# A helical minibinder against a Rab-GAP TBC domain

The target is a Rab-GAP TBC domain-containing protein from Stramenopiles, and the sequence used here may be a single domain of it.

Target sequence: MQDIEADSYWCLTKLLDDIQVGVHPGLQRMVQRMEDLVRRCDGDLHGHIVETEQVQFVQFAFRWMNCLLMRECPLGAIVRLWDTYLCEESGFESFHVYVCAAILMTFGDQLKEMQFQDLVLFLQKLPTNEWAEDDIEPLLSRAYILQTYFADAPNHIPHK

The site is a surface of helices and connecting loops, approached by the first and third helices of a 67-residue minibinder.

Starting binder: SKEEQKELIKYIAKLLRKIFEKSGFKISDSKLDELEKEAMEILDNDDLDLKEVLEILVEKFFKVFYN

Backbone model:
Amino acid sequence: MQDIEADSYWCLTKLLDDIQVGVHPGLQRMVQRMEDLVRRCDGDLHGHIVETEQVQFVQFAFRWMNCLLMRECPLGAIVRLWDTYLCEESGFESFHVYVCAAILMTFGDQLKEMQFQDLVLFLQKLPTNEWAEDDIEPLLSRAYILQTYFADAPNHIPHK
Amino acid sequence: SKEEQKELIKYIAKLLRKIFEKSGFKISDSKLDELEKEAMEILDNDDLDLKEVLEILVEKFFKVFYN
Repeated sequence: MQDIEADSYWCLTKLLDDIQVGVHPGLQRMVQRMEDLVRRCDGDLHGHIVETEQVQFVQFAFRWMNCLLMRECPLGAIVRLWDTYLCEESGFESFHVYVCAAILMTFGDQLKEMQFQDLVLFLQKLPTNEWAEDDIEPLLSRAYILQTYFADAPNHIPHK
Repeated sequence: SKEEQKELIKYIAKLLRKIFEKSGFKISDSKLDELEKEAMEILDNDDLDLKEVLEILVEKFFKVFYN
């Protein structure tokens, strides 16, 4: 009995070796930084997701980090986003965290009305599959606003 | 066509290299060629569309630098 299930797990494990799976310490930190940003910027949204509906950020945000949103958006939108990452002096990792936080807060009002099952399904399949470059521009603007708050006021954020 | 799709794979791989190098992650020309060839082989031999192959390519870049 265990040999048949072990063969199935081996096949799944082999497939996942070619796709980056699992939680790397660097990706865990990116997800945690995103969660911290959302908690500070929209405490009601964070509380709804984590406390009320009991959803962990890693359940959806790992893929947003690990694939640089390639799984969430069409290629044209992604190339526009990644072109911006080339211009970031501090590198893509820090800015990408702000972009992911901005995506989540873009849908914040809808998310606050969802219960666990709908919330998880929505976050794992964002309604962004038809986004174009014009949809990326407002996202970038929000991400830059978030970046400005943290760059200009490191010890003045009210949440402590 | 497959040839146009393979050129897009090369374009995306070079873009990812530039993005990661801005963050201090260096990759050799030979490793970049290896990643490109792996993605092209997946495109030729697996039942995946171009977008799915590109998703795998991005994940392979993360595996190189975060392992």

Binder helix 1 lies along the target's Leu75, Trp82, Tyr85, Leu86 and Phe92. Helix 3 crosses the target's Met70, Arg71 and Cys67 and continues toward its Leu27 and His24. All structures and changes in binding are computed from predicted interfaces, not measured. Each candidate is made from, and compared with, the best design so far, called the template. Edits always refer to binder residues.

## Helix 3 opposite target Arg71

The candidate p.Glu55Lys scores far below the starting template. Binder Glu55 rests against the target's Met70 and Arg71, and with lysine there the complex cannot be modelled reliably. Repulsion between the new positive charge and the arginine is a likely cause.

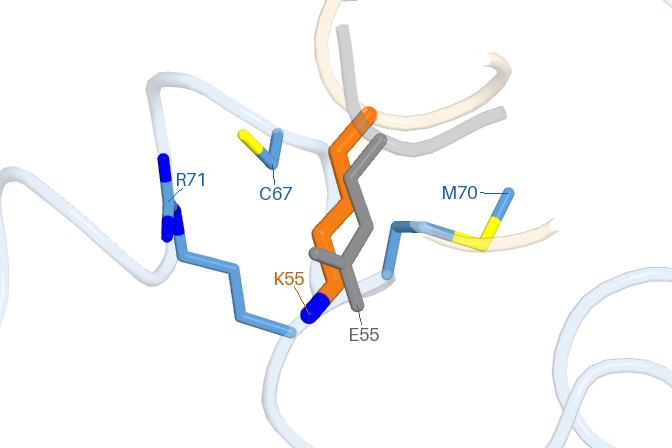
The edit p.Glu55Lys, with the old side chain in gray, the new one in orange, and target Cys67, Met70 and Arg71 in blue. In every panel, a dashed line is a polar contact in that particular model; only those that persist from model to model count as bonds in the text.

Combining p.Leu8Arg with p.Glu55Arg gives a large predicted loss, and no dependable binding mode emerges. One arginine replaces a helix 1 leucine that touches target Leu75, while the other brings positive charge toward target Arg71. Either could be harmful, and the pair does not separate their effects.

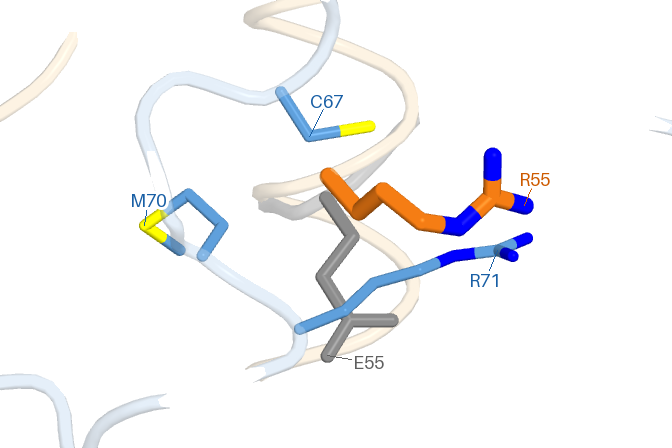
The edit p.Glu55Arg beside target Cys67, Met70 and Arg71.

## The binder's C-terminus and the faces of helices 1 and 3

Together, p.Lys63Arg and p.Tyr66Trp are predicted to be neutral, so the template stays. Binder position 63 has no lasting contact with either side chain. Binder Tyr66, at the end of helix 3, lies against target His24 and Gly26, hydrogen-bonding to target Glu93 and, through its own backbone, to His24. Tryptophan gives up those bonds but keeps the packing and extends it to target Met30 and Glu93, which may compensate.

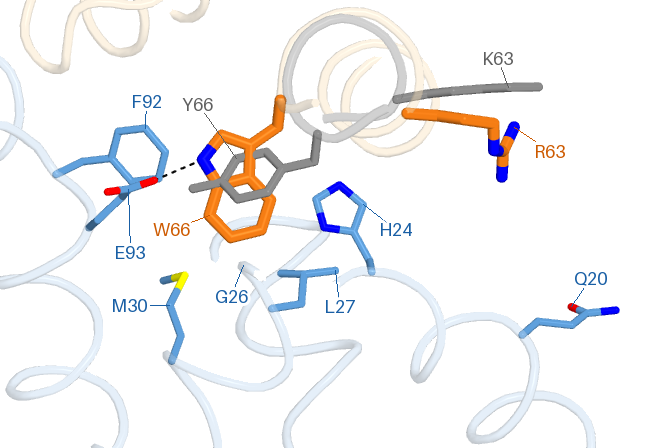
The edits p.Tyr66Trp and p.Lys63Arg, with target residues including His24, Gly26, Met30 and Glu93.

With p.Leu16Tyr, the candidate is expected to be a weaker binder. On helix 1, Leu16 sits against target Trp82. Tyrosine keeps that contact, reaches target Leu68 and hydrogen-bonds to the backbone of target Asn66. However, binder Phe62 loses touch with target Leu68 and Phe92, and binder Glu59 with target Cys67. The larger ring seems to win its contacts at its neighbours' expense.

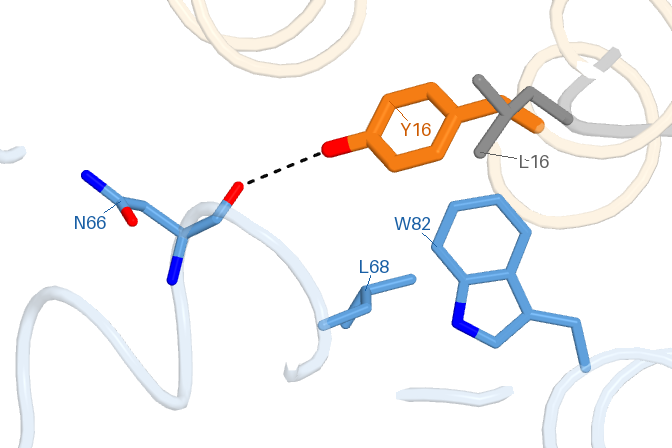
The edit p.Leu16Tyr among target Asn66, Leu68 and Trp82.

The edit p.Glu55Leu is predicted to be deleterious. Leucine still meets target Met70 and Arg71 and adds target Cys67, although binder Lys22 loses its hydrogen bond to the backbone of target Leu86. Nonpolar packing apparently cannot replace a carboxylate near the arginine, though it costs less than reversing the charge.

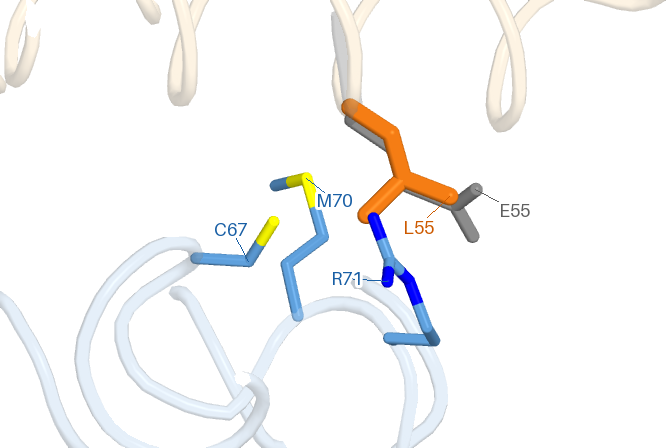
The edit p.Glu55Leu against target Cys67, Met70 and Arg71.

A candidate carrying p.Tyr11Val and p.Tyr66Leu scores far below the template. Binder Tyr11 only grazes target Val79, and valine makes no stable contact. Leucine at position 66 retains the backbone bond to target His24 and touches target Leu27, but loses target Gly26 and the bond to Glu93. Since the tryptophan candidate holds level without that bond, losing the aromatic ring may matter more, although the edit at position 11 could contribute.

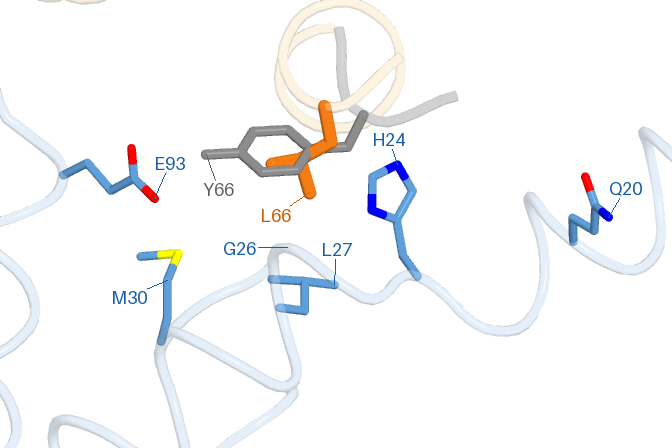
The edit p.Tyr66Leu near target His24, Gly26, Leu27 and Glu93.

For p.Ile12Glu with p.Ser23Glu, the predicted loss is large, and the binder cannot be placed with confidence. In the template, binder Ile12 lightly brushes target Leu75, Val79 and Trp82, while binder Ser23 touches target Phe92 and bonds to its backbone. Carboxylates are costly to strip of water, so both probably suit these nonpolar surroundings poorly. Nearby target Glu93 may also repel the one at position 23.

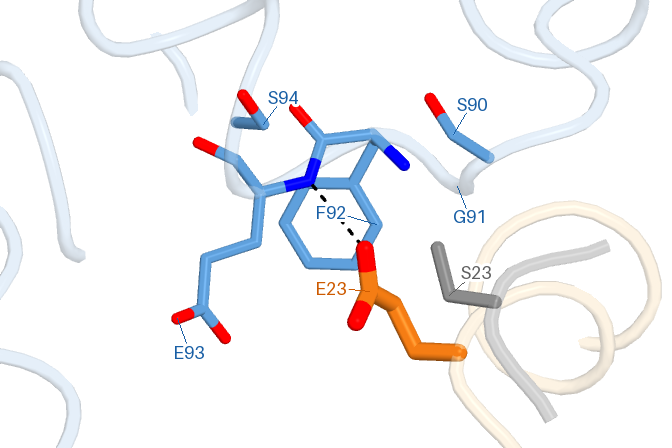
The edit p.Ser23Glu beside the target segment from Ser90 to Ser94.

## Around target Cys67, Trp82 and Leu86

The edit p.Val58Thr brings a predicted gain, and this candidate becomes the template. In the middle of helix 3, Val58 contacts target Cys67, Met70 and Trp82. Threonine keeps Cys67 and Trp82, while Met70 now meets binder Leu54 instead, and binder Glu59 parts from Cys67. Threonine has valine's branched shape with a hydroxyl in place of a methyl group, but no new hydrogen bond from it appears, so these contacts do not clearly explain the gain.

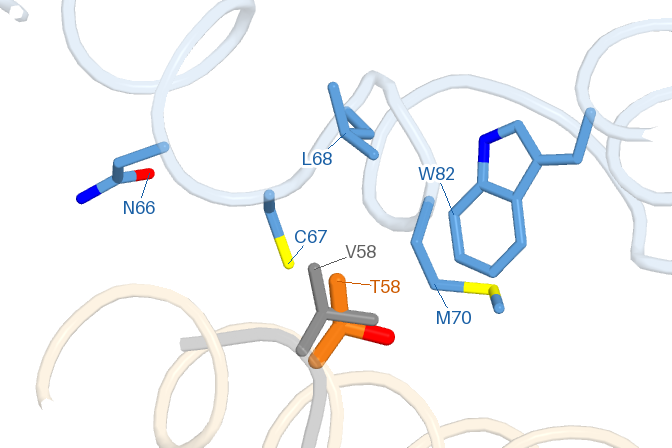
The edit p.Val58Thr amid target Asn66, Cys67, Leu68, Met70 and Trp82.

The candidate p.Lys18Arg scores level with the new template and is not kept. On helix 1, Lys18 skims target Leu86, and arginine settles against it more fully. The charge is unchanged, and the added contact seems to count for little.

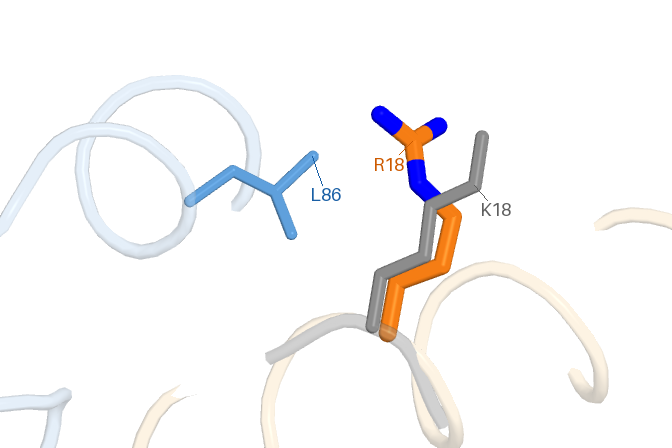
The edit p.Lys18Arg next to target Leu86.

Pairing p.Glu55Pro with p.Asn67Gln is predicted to be deleterious. In this template, binder Glu55 forms a salt bridge with target Arg71. Proline stays against target Met70 and Arg71 but cannot form the bridge, and it may distort the helix, since binder Lys51 loses its packing and hydrogen bond with Met70. The terminal edit removes only a faint contact with target His24, making proline the likelier cause, though it is not tested alone.

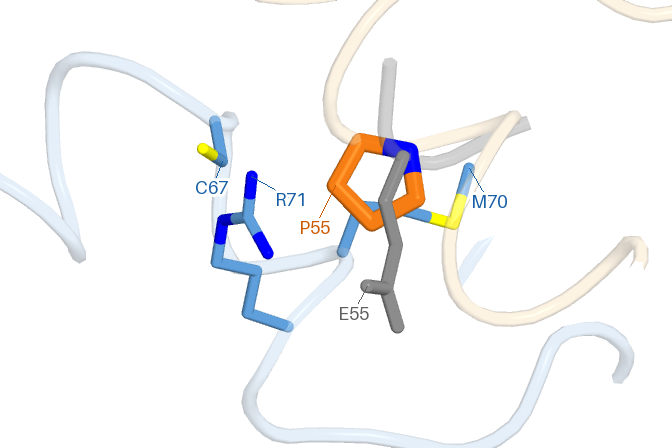
The edit p.Glu55Pro facing target Cys67, Met70 and Arg71.

With p.Lys18Tyr and p.Lys22Arg, the candidate scores below the template. Tyrosine, like the lysine it replaces, scarcely reaches target Leu86. The template's Lys22 bonds to the backbone of that leucine and forms a salt bridge with target Glu89. Arginine keeps the backbone bond but exchanges the bridge for a bond to the backbone of target Glu88. That may be a poor trade, although the effects of the edits cannot be separated.

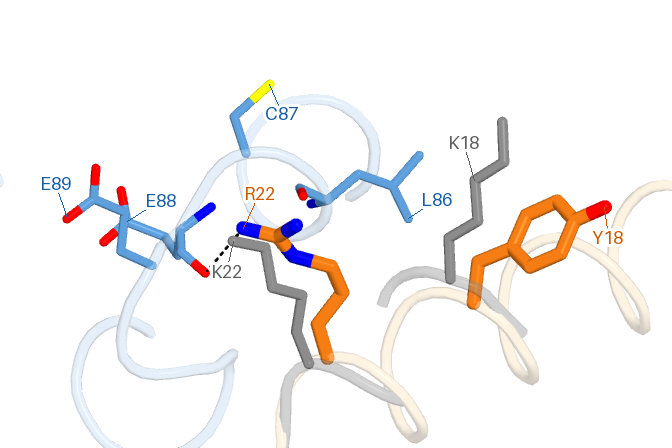
The edits p.Lys22Arg and p.Lys18Tyr along target Leu86, Cys87, Glu88 and Glu89.

The combination of p.Leu15Met and p.Ser23Ala is predicted to be beneficial, and both edits join Thr58 in the template. Binder Leu15 contacts target Trp82 and Leu86, and the longer, more flexible methionine also reaches target Val79 and Asp83. Alanine stays against target Phe92 without serine's hydrogen bond, and binder Glu59 regains target Cys67. Broader packing by methionine and alanine's preference for helices are both plausible reasons, and neither edit can take the credit alone.

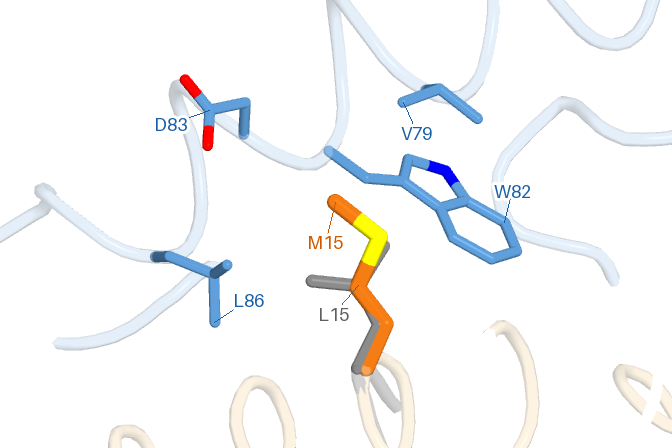
The edit p.Leu15Met over target Val79, Trp82, Asp83 and Leu86.

## Helix 3 across target Asn66 and Cys67

Introducing p.Glu59Pro and p.Phe62Trp together produces a large predicted loss, with no trustworthy model of the complex. In the template, binder Glu59 touches target Cys67 and forms a salt bridge with target Arg71. Binder Phe62 nestles among the target's Leu27, Met65, Asn66, Leu68 and Phe92. The candidate thus alters a charge pair and an aromatic fit within one helical turn.

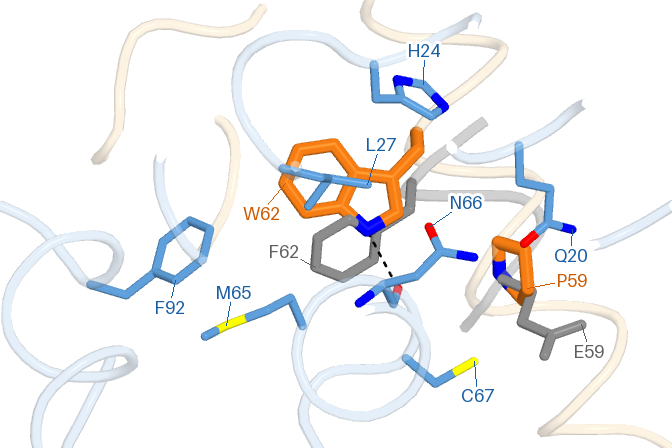
The edits p.Phe62Trp and p.Glu59Pro, with target residues including Leu27, Met65, Asn66, Cys67 and Phe92.

On its own, p.Phe62Trp scores far below the template. Tryptophan reaches target Met30 and bonds to the backbone of target Asn66, but it no longer packs against target Met65 or Leu68, and binder Tyr66 loses target Leu27. The indole is probably too bulky to sit where the phenyl ring does.

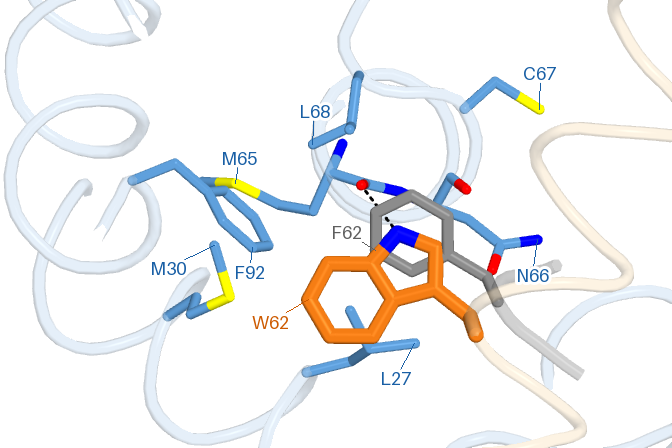
The edit p.Phe62Trp among target Leu27, Met30, Met65, Asn66, Leu68 and Phe92.

The candidate with p.Glu36Thr and p.Phe62Trp is expected to be a much weaker binder. Position 36, on binder helix 2, makes no persistent target contact before or after. Tryptophan now bonds to the backbones of target Met65 and Asn66 but again misses target Leu68, and binder Glu59 switches its salt bridge from target Arg71 to target Arg63. Extra hydrogen bonds do not appear to make up for the altered fit.

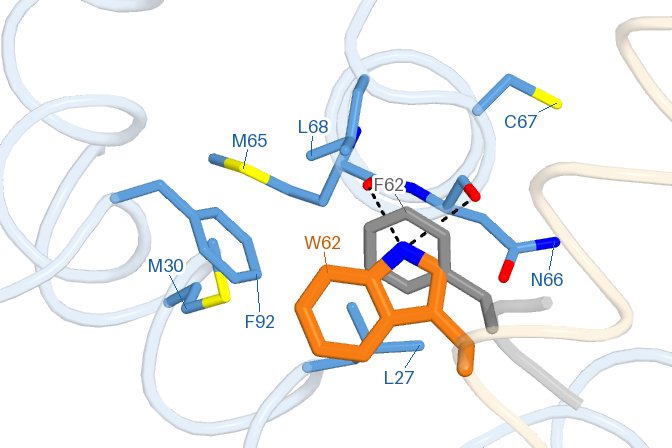
The edit p.Phe62Trp, with target residues including Met65, Asn66 and Leu68.

Taken alone, p.Glu59Pro is predicted to be strongly deleterious. The contacts with target Cys67 and Arg71 disappear, and two turns away binder Lys51 loses its bonds to the backbones of target Met70 and Cys73. Proline lacks the amide hydrogen that a helix needs, so it probably disturbs the seating of helix 3 as well as removing a salt bridge.

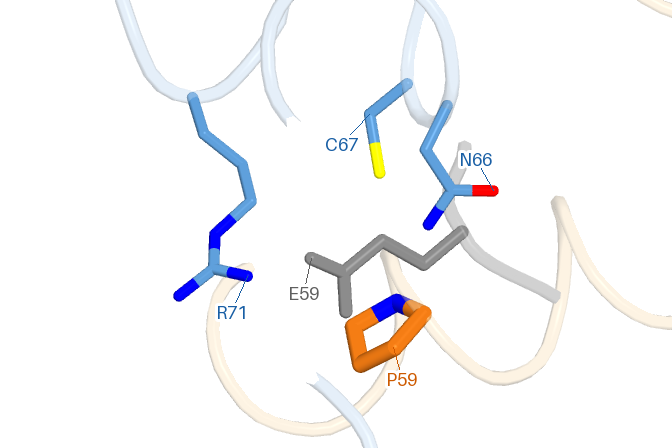
The edit p.Glu59Pro opposite target Asn66, Cys67 and Arg71.

## Target Glu93, Arg71 and the aromatic patch

The edit p.Phe25Arg gives no appreciable predicted change and is not carried forward. In the loop after helix 1, Phe25 has only a glancing contact with target Glu93, whereas arginine forms a salt bridge with it. Competition from water at the edge of the site may leave that bridge with little net value.

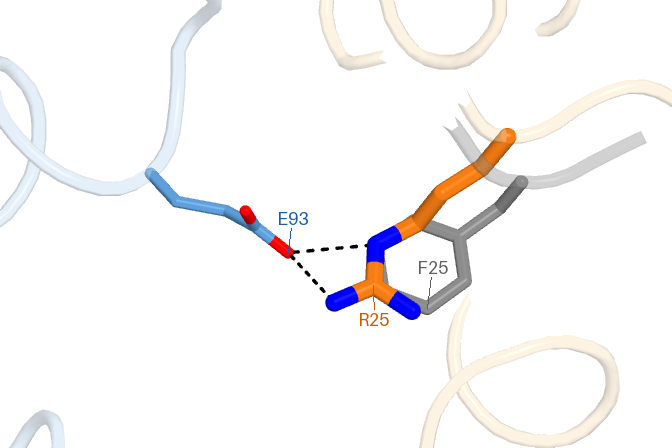
The edit p.Phe25Arg beside target Glu93.

Applied to the current template, p.Glu55Lys brings a large predicted loss. It removes the acidic partner in a salt bridge with target Arg71, and again no reliable complex results. The agreement across different templates supports charge repulsion as the explanation.

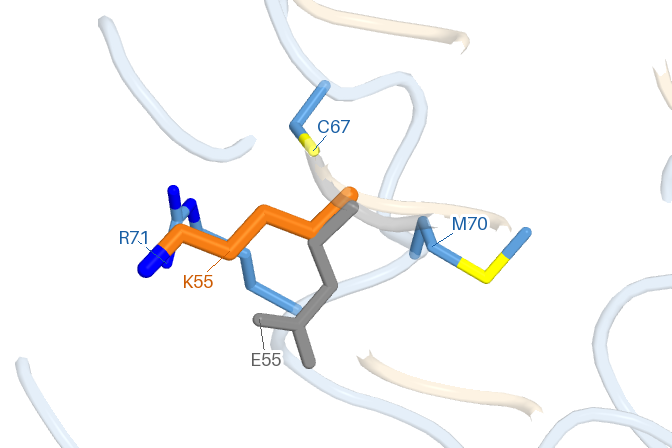
The edit p.Glu55Lys, laid onto the earlier design's pose, with target Cys67, Met70 and Arg71.

A candidate combining p.Ile19Ala and p.Glu55Arg scores far below the template, and its placement on the target is uncertain. Binder Ile19 fits against target Trp82, Tyr85, Leu86 and Phe92, a patch that alanine is probably too small to cover. Positive charge at position 55 could account for the outcome by itself, however, so the isoleucine's share is unknown.

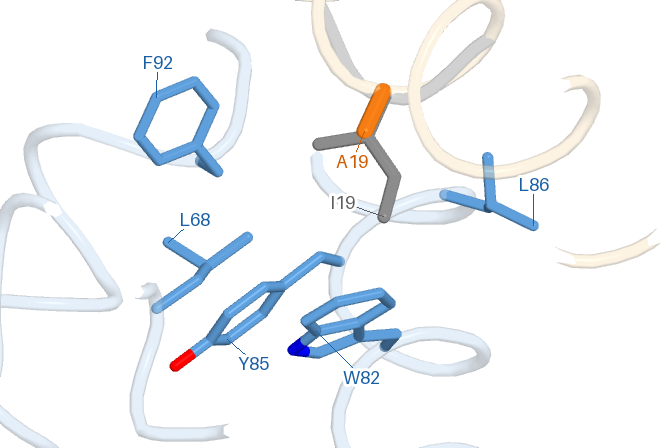
The edit p.Ile19Ala, laid onto the earlier design's pose, with target Leu68, Trp82, Tyr85, Leu86 and Phe92.

## The whole interface

The best design overall carries p.Leu15Met, p.Ser23Ala and p.Val58Thr. It is expected to be a stronger binder than the starting design, and its interface is modelled with confidence.

Final binder: SKEEQKELIKYIAKMLRKIFEKAGFKISDSKLDELEKEAMEILDNDDLDLKEVLEILTEKFFKVFYN

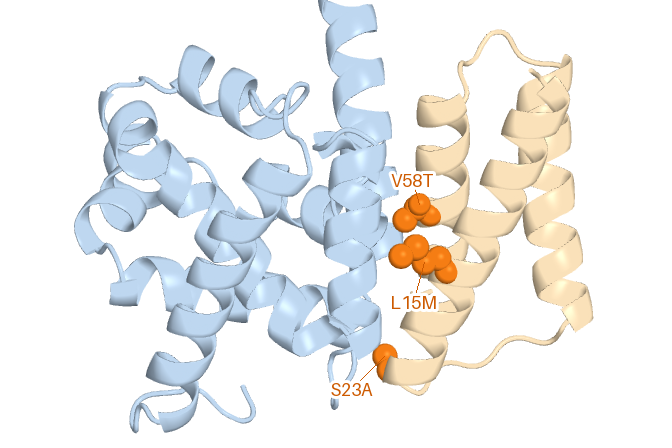
The final complex, with the target in pale blue, the binder in pale orange, and side chains that differ from the start as orange spheres.

On binder helix 3, the predictions favor glutamates at positions 55 and 59 to pair with target Arg71, threonine at 58 against target Cys67 and Trp82, and phenylalanine at 62 among target Leu27, Leu68 and Phe92. An aromatic ring appears preferable at 66, and binder Lys51 ties the other end of the helix to the target backbone.

On helix 1, they favor a nonpolar face over target Trp82, Leu86 and Phe92, made of the binder's Leu16, Ile19 and Phe20 with Met15 and Ala23, the latter two supported only as a pair. Binder Lys22 adds polar contacts at the rim.

The predictions argue against positive charge at binder position 55, proline within helix 3, bulkier rings at 16 and 62, and acidic residues on the nonpolar face. A new hydrogen bond or salt bridge does not by itself bring a predicted gain, particularly when the side chain that makes it displaces existing packing.